The target is the bacterial ribosomal silencing factor RsfS: MTDKLTLTPLERALQCARFALDKKALDVKVLEIGRISSIADYLVLATGRSDKQAQAIADSVKKGLKKYGKVIDMEGLREGNWIVIDYGDVIVHIFREELRSYYDLDGLWSAAGQVAIPAEYLWEGKEGGGE

The starting binder is a nanobody, numbered sequentially along its chain: QVQLVESGGGLVQAGGSLRLSCAASRRSLIILIMAWFRQAPGKEREFVAKINIPVGDTTYGDSVKGRFTISRDNAEYLVYLQMDSLKPEDTAVYYCAAGRNGRAGDREEDYDYWGQGTQVTVSS

Computed backbone of the complex, before any changes:
Amino acid sequence: MTDKLTLTPLERALQCARFALDKKALDVKVLEIGRISSIADYLVLATGRSDKQAQAIADSVKKGLKKYGKVIDMEGLREGNWIVIDYGDVIVHIFREELRSYYDLDGLWSAAGQVAIPAEYLWEGKEGGGE
Amino acid sequence: QVQLVESGGGLVQAGGSLRLSCAASRRSLIILIMAWFRQAPGKEREFVAKINIPVGDTTYGDSVKGRFTISRDNAEYLVYLQMDSLKPEDTAVYYCAAGRNGRAGDREEDYDYWGQGTQVTVSS
Repeated sequence: MTDKLTLTPLERALQCARFALDKKALDVKVLEIGRISSIADYLVLATGRSDKQAQAIADSVKKGLKKYGKVIDMEGLREGNWIVIDYGDVIVHIFREELRSYYDLDGLWSAAGQVAIPAEYLWEGKEGGGE
Repeated sequence: QVQLVESGGGLVQAGGSLRLSCAASRRSLIILIMAWFRQAPGKEREFVAKINIPVGDTTYGDSVKGRFTISRDNAEYLVYLQMDSLKPEDTAVYYCAAGRNGRAGDREEDYDYWGQGTQVTVSS
């Protein structure tokens, strides 16, 4: 583990989901698409409540994955409406909340299996404060 | 942003074949559907075929089913329309279109980017 700088596609997808959730991303899904498409092995879908939160989510993913490899391409960061981070084997899609259902990647990939996200990555049960 | 350029049009005799190409100016993972439409003089633009870029599923207009094949080369950012058994009725300007919505279907308004078109003329 101490010399592990190479992630499997599944490990990379789960780390992307982890770092998105660290910024309180909503509706995070990890989809196994390698059997139905050649574009990647996994997709990670995430939602921010605003353009600024979508950008913060993207930044968290980029920072968290930096030591494991380079981003191949990135689209949409400046506007924060639909940000795509391409790692080759994993593609991350981050939407501003109102655009997630409009573009409907969830529907497009409805045949893909979902990967369970470890419960310790989730933030909803860890939210501080009263109500 | 993304520019689409069609090529491969020309003059061909009835019964012949032609392959159109549509090149995107850059790879974009937000383009989910690419399609071909056509417009004959004096007529409205007509849906020809579409392909789901990430998955590869295809859909065809009724008038071209069995004769036309849409395909993709994601490595080269290209979409093709192979047109076989061409008829004079296939004469039109053929347009490539790209959509960012996974529900894009057979309507012009479903598509966000359009090429300038390439002329196909089928002589009897």

All structures and binding effects here are computed predictions, not measurements.

The modeled complex suggested that the first replacement, R103V in CDR3, loosened binding relative to the starting design. The arginine had lain against the target's D104, forming a salt bridge with it and a hydrogen bond to the backbone of target S101. Valine is short and has no polar side-chain atoms, so it can supply neither bond, and the variant could not be placed reliably on the target.

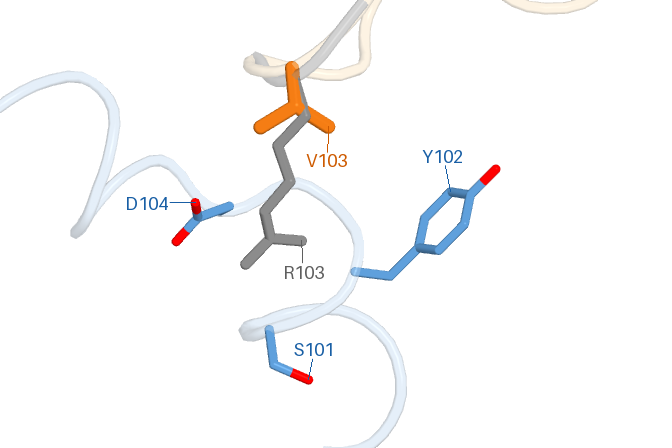
R103V beside target S101, Y102 and D104, with the old side chain in gray, the new one in orange and target residues in blue, as in all the close-ups. In every panel, a dashed line is a polar contact in that particular model; the description keeps to bonds found in a majority of the models.

The binder bearing R100L, also in CDR3, was predicted to engage the target less tightly than the running best, still the starting design. R100 had rested against target Y103 and hydrogen-bonded to it. Leucine keeps some bulk but cannot make that bond. This may explain the loss, although the modeled complex was too uncertain to show what leucine did instead.

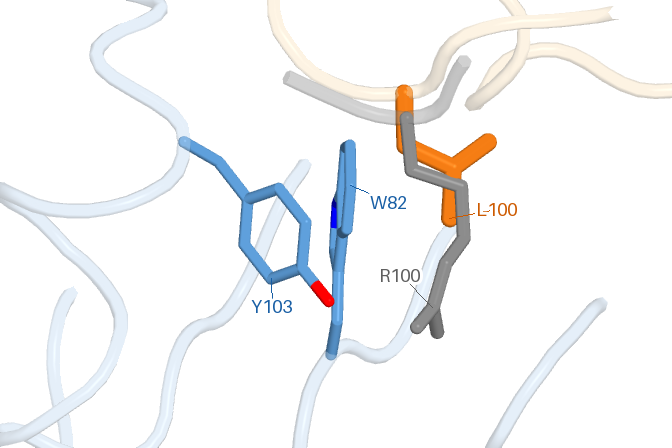
R100L with target W82 and Y103.

Modeling suggested that the binder retained its affinity after P54Y in CDR2. Proline had contacted target L108 and W109 while its backbone hydrogen-bonded to target S37. Tyrosine kept the backbone bond and W109, and exchanged L108 for I39. Trading one hydrophobic neighbor for another apparently came out even, so proline stayed.

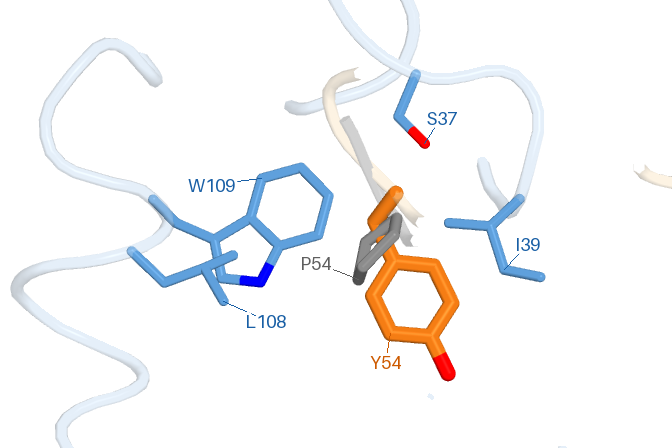
P54Y with target S37, I39, L108 and W109.

For predicted binding, the next step, R103K, was of little consequence. Lysine still lay against target D104, though without the salt bridge or the bond to the target's S101 backbone. Those bonds therefore seemed dispensable. Set beside valine, this suggests that a long, positively charged side chain near the aspartate was enough. Arginine was kept.

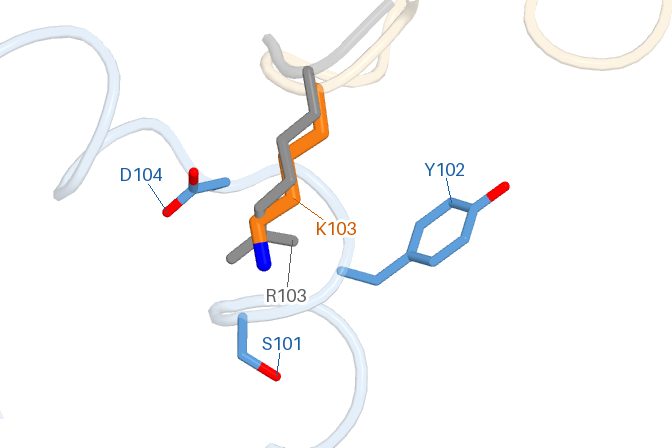
R103K with target S101, Y102 and D104.

The model indicated that L32P in CDR1 weakened binding relative to the running best. Leucine had sat against a hydrophobic patch formed by target W82, L105 and L108, and with proline no dependable binding arrangement emerged. Proline has less reach, lacks a backbone NH and restricts the chain's shape, any of which could have disturbed this loop.

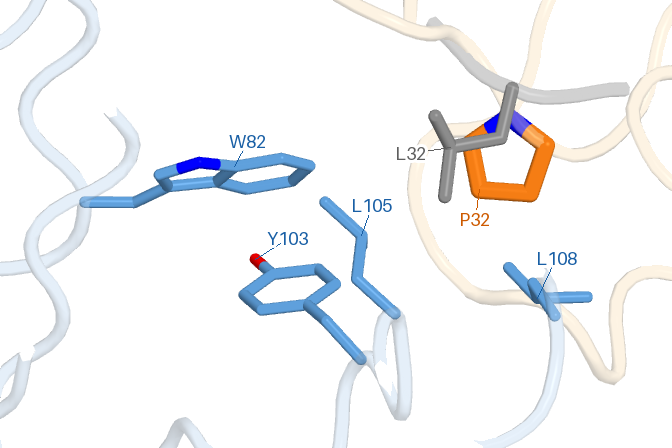
L32P with target W82, Y103, L105 and L108.

With P54L, the binder was expected to hold the target less tightly than the running best did. Leucine might seem a natural partner for proline's neighbors, target L108 and W109, yet the model could not settle on a placement. Since tyrosine had been tolerated, hydrophobic character alone was probably not what this position needed.

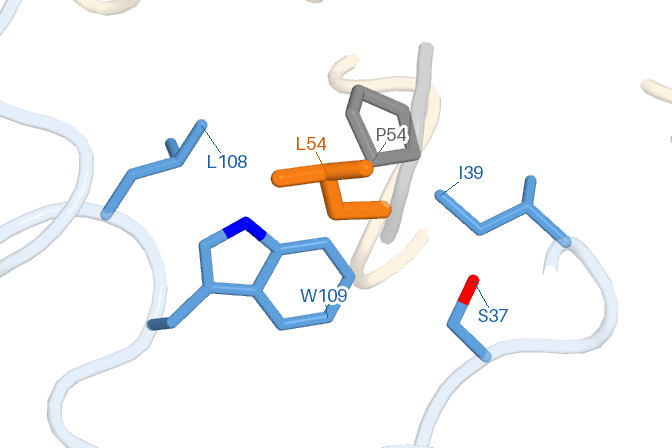
P54L with target S37, I39, L108 and W109.

After P54H, the binder's computed affinity stayed about where it was. Like tyrosine, histidine kept the backbone bond to target S37 and the contact with W109, and reached I39 instead of L108. Elsewhere, the binder's R100 lost its hydrogen bond to target Y103 at no evident net cost, so that bond alone is a doubtful explanation for the R100L result. Proline again stayed.

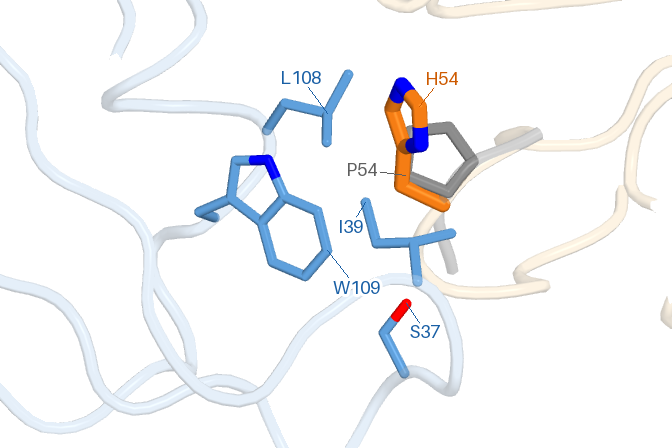
P54H with target S37, I39, L108 and W109.

The CDR1 replacement S28D was harmful to predicted binding. Serine had hydrogen-bonded to target E75. Aspartate would put a negative charge beside that glutamate and remove the hydroxyl donor. Repulsion is a plausible cause, though there was no trustworthy model of the complex in which to check it.

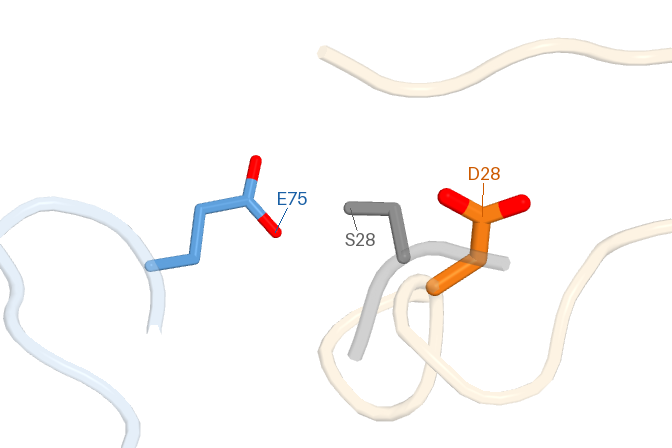
S28D with target E75.

The modeled complex suggested that L32Q left binding essentially unchanged. Glutamine held on to target W82 but not L105 or L108, and the binder's P54 also lost touch with L108. Full coverage of the hydrophobic patch thus appeared optional. Proline's problem may instead have been backbone shape or failure to reach W82. Leucine was retained.

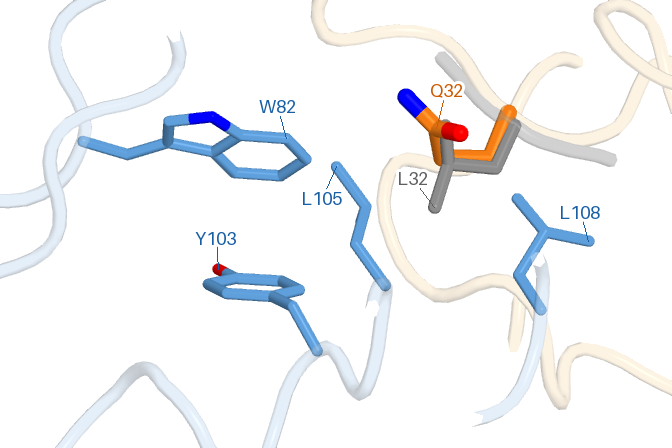
L32Q with target W82, Y103, L105 and L108.

The binder carrying P54S was predicted to grip the target more weakly than the running best, and its position on the target became uncertain. Serine could in principle keep the backbone bond to target S37, but offers little surface to W109. The residues tolerated here so far all contained a ring, hinting that shape or rigidity mattered.

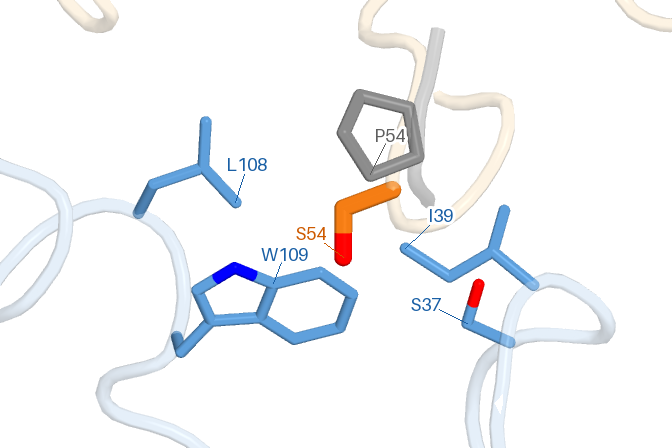
P54S, laid onto the earlier design's pose, with target S37, I39, L108 and W109.

Modeling suggested that the binder gained affinity upon G102I in CDR3. Glycine had made a backbone-to-backbone hydrogen bond with target Y103. Isoleucine gave that up but set a side chain against target D104 and L108. The binder's R103 also gained a bond to the backbone of target Y102, while its L32 lost contact with target L105. Covering surface that glycine had left bare probably outweighed the losses, and this design became the running best.

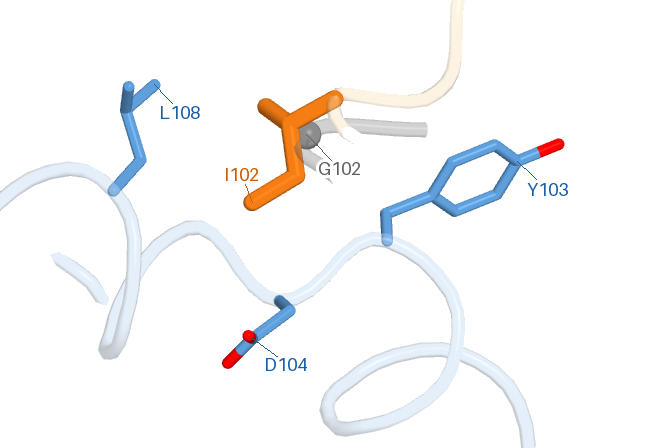
G102I with target Y103, D104 and L108.

For predicted binding, adding I30R in CDR1 was strongly beneficial. Isoleucine had touched only target W82. Arginine lay along target E75, W82 and V84, formed a salt bridge with E75 and hydrogen-bonded to the W82 backbone. It likely suited the site because its long stem could cover nonpolar surface while its charged tip reached polar partners. Although the binder's L32 lost contact with target L108, the design with both R30 and I102 became the running best.

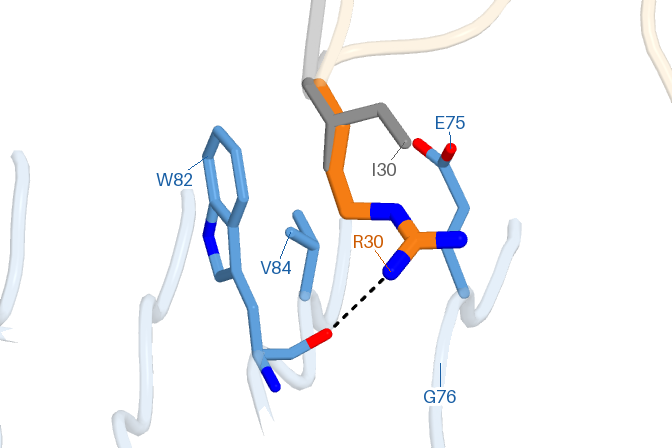
I30R with target E75, G76, W82 and V84.

According to the model, N52S in CDR2 made no real difference to binding. Asparagine had only grazed target L108 in the running best, and the shorter serine made no consistent contact at all. There was apparently little to lose, and asparagine stayed.

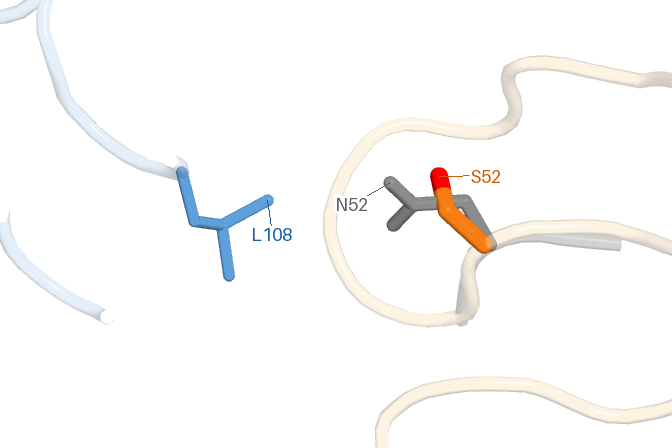
N52S with target L108.

The binder bearing I102Y was predicted to engage the target more tightly than the running best. By this stage, isoleucine's only steady partner was target L108. Tyrosine lay against both L108 and D104, and hydrogen-bonded to D104 and to the L108 backbone. A ring carrying a hydroxyl plausibly fitted this mixed polar and nonpolar surface better than pure hydrocarbon did. The binder's P54 lost contact with target L108, and its R103 lost the bond to the backbone of target Y102. Tyrosine was carried forward alongside R30.

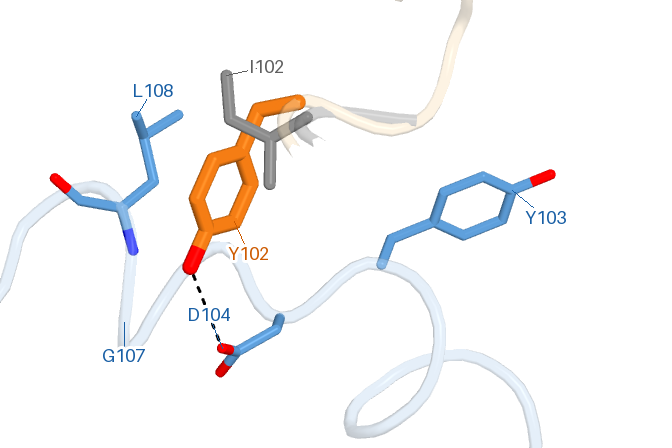
I102Y with target Y103, D104, G107 and L108.

Upon P54R, the binder lost affinity in the model. Arginine preserved the backbone bond to target S37 and the contact with W109, and added I39, much as the aromatic replacements had. The binder's L29 also reached target I39, but its L32 came away from target W82. That loss, or a charge among hydrophobic residues, may have been the cost, but the contacts do not settle it. Proline was kept.

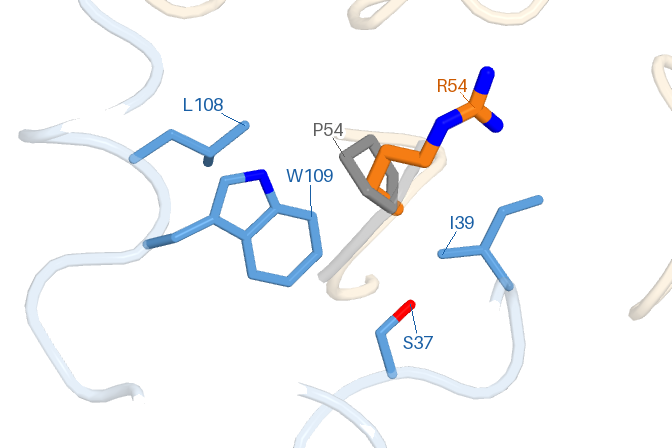
P54R with target S37, I39, L108 and W109.

The replacement N52K was computed to be inconsequential for binding. Lysine, like asparagine, only brushed target L108. The binder's P54 and V55 gained contact with L108, while its N101 lost a bond to the backbone of target Y102. Together with the serine result, this suggested a peripheral position, and asparagine remained.

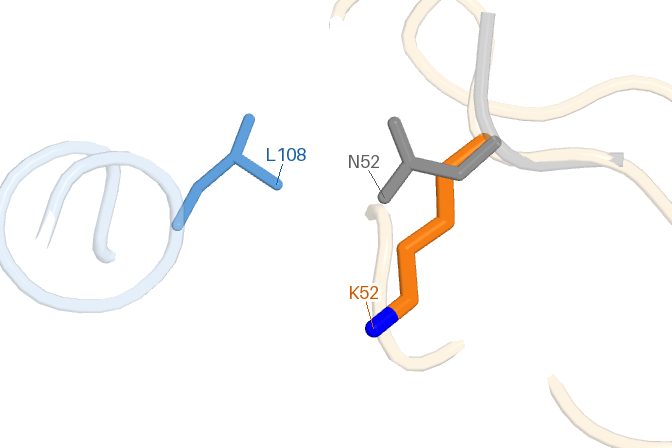
N52K with target L108.

The modeled complex suggested that Y102N in the binder left binding about level with the running best. Asparagine still touched target D104 and L108 and hydrogen-bonded to D104. It lacked tyrosine's bond to the L108 backbone but restored the backbone pairing with target Y103, and the binder's L32, P54 and V55 all gained contact with L108. An aromatic ring therefore seemed unnecessary, perhaps because these gains compensated. Tyrosine stayed.

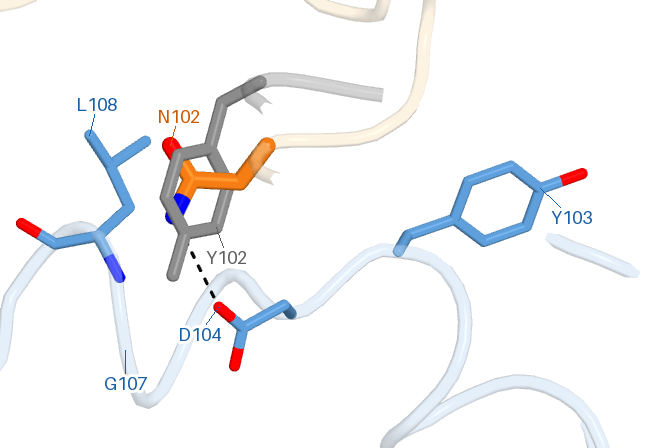
Binder Y102N with target Y103, D104, G107 and L108.

The best design overall differed from the start by I30R and G102Y. It was predicted to bind far better, with a confidently modeled interface: QVQLVESGGGLVQAGGSLRLSCAASRRSLRILIMAWFRQAPGKEREFVAKINIPVGDTTYGDSVKGRFTISRDNAEYLVYLQMDSLKPEDTAVYYCAAGRNYRAGDREEDYDYWGQGTQVTVSS

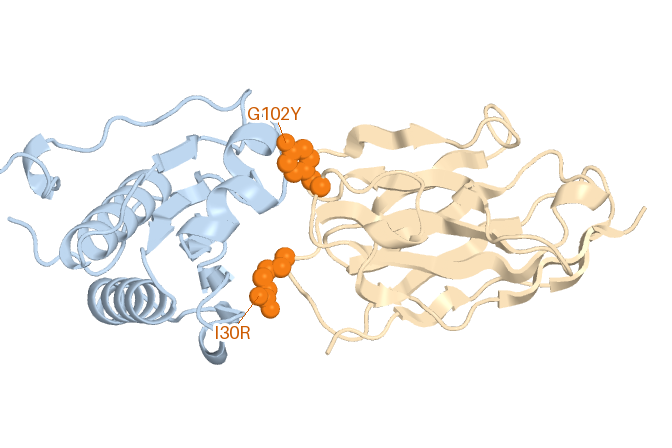
The whole final complex, with the target in pale blue, the binder in pale orange and the side chains that differ from the start as orange spheres.

The predictions favor a CDR1 that complements the target's acidic and hydrophobic strand surface. Arginine at binder position 30 gave the largest predicted gain, spanning target E75, W82 and V84. Beside it, S28 offered a neutral hydrogen-bond donor to E75, and position 32 accepted leucine or glutamine against W82. The binder's R27 paired with target D86 and its L29 covered V84, D86 and I91, though neither was varied.

In CDR3, the predictions favor a side chain at 102 that touches target L108 and hydrogen-bonds to D104, as tyrosine and asparagine did, and a long, basic residue at 103. Arginine was preferred to leucine at 100, although it was not among the final design's contacts. In CDR2, they favor proline or an aromatic ring at 54 against target W109, with the untested V55 alongside, while position 52 was permissive. The binder replacements they argue against are aspartate at 28, proline at 32, leucine, serine or arginine at 54, leucine at 100 and valine at 103.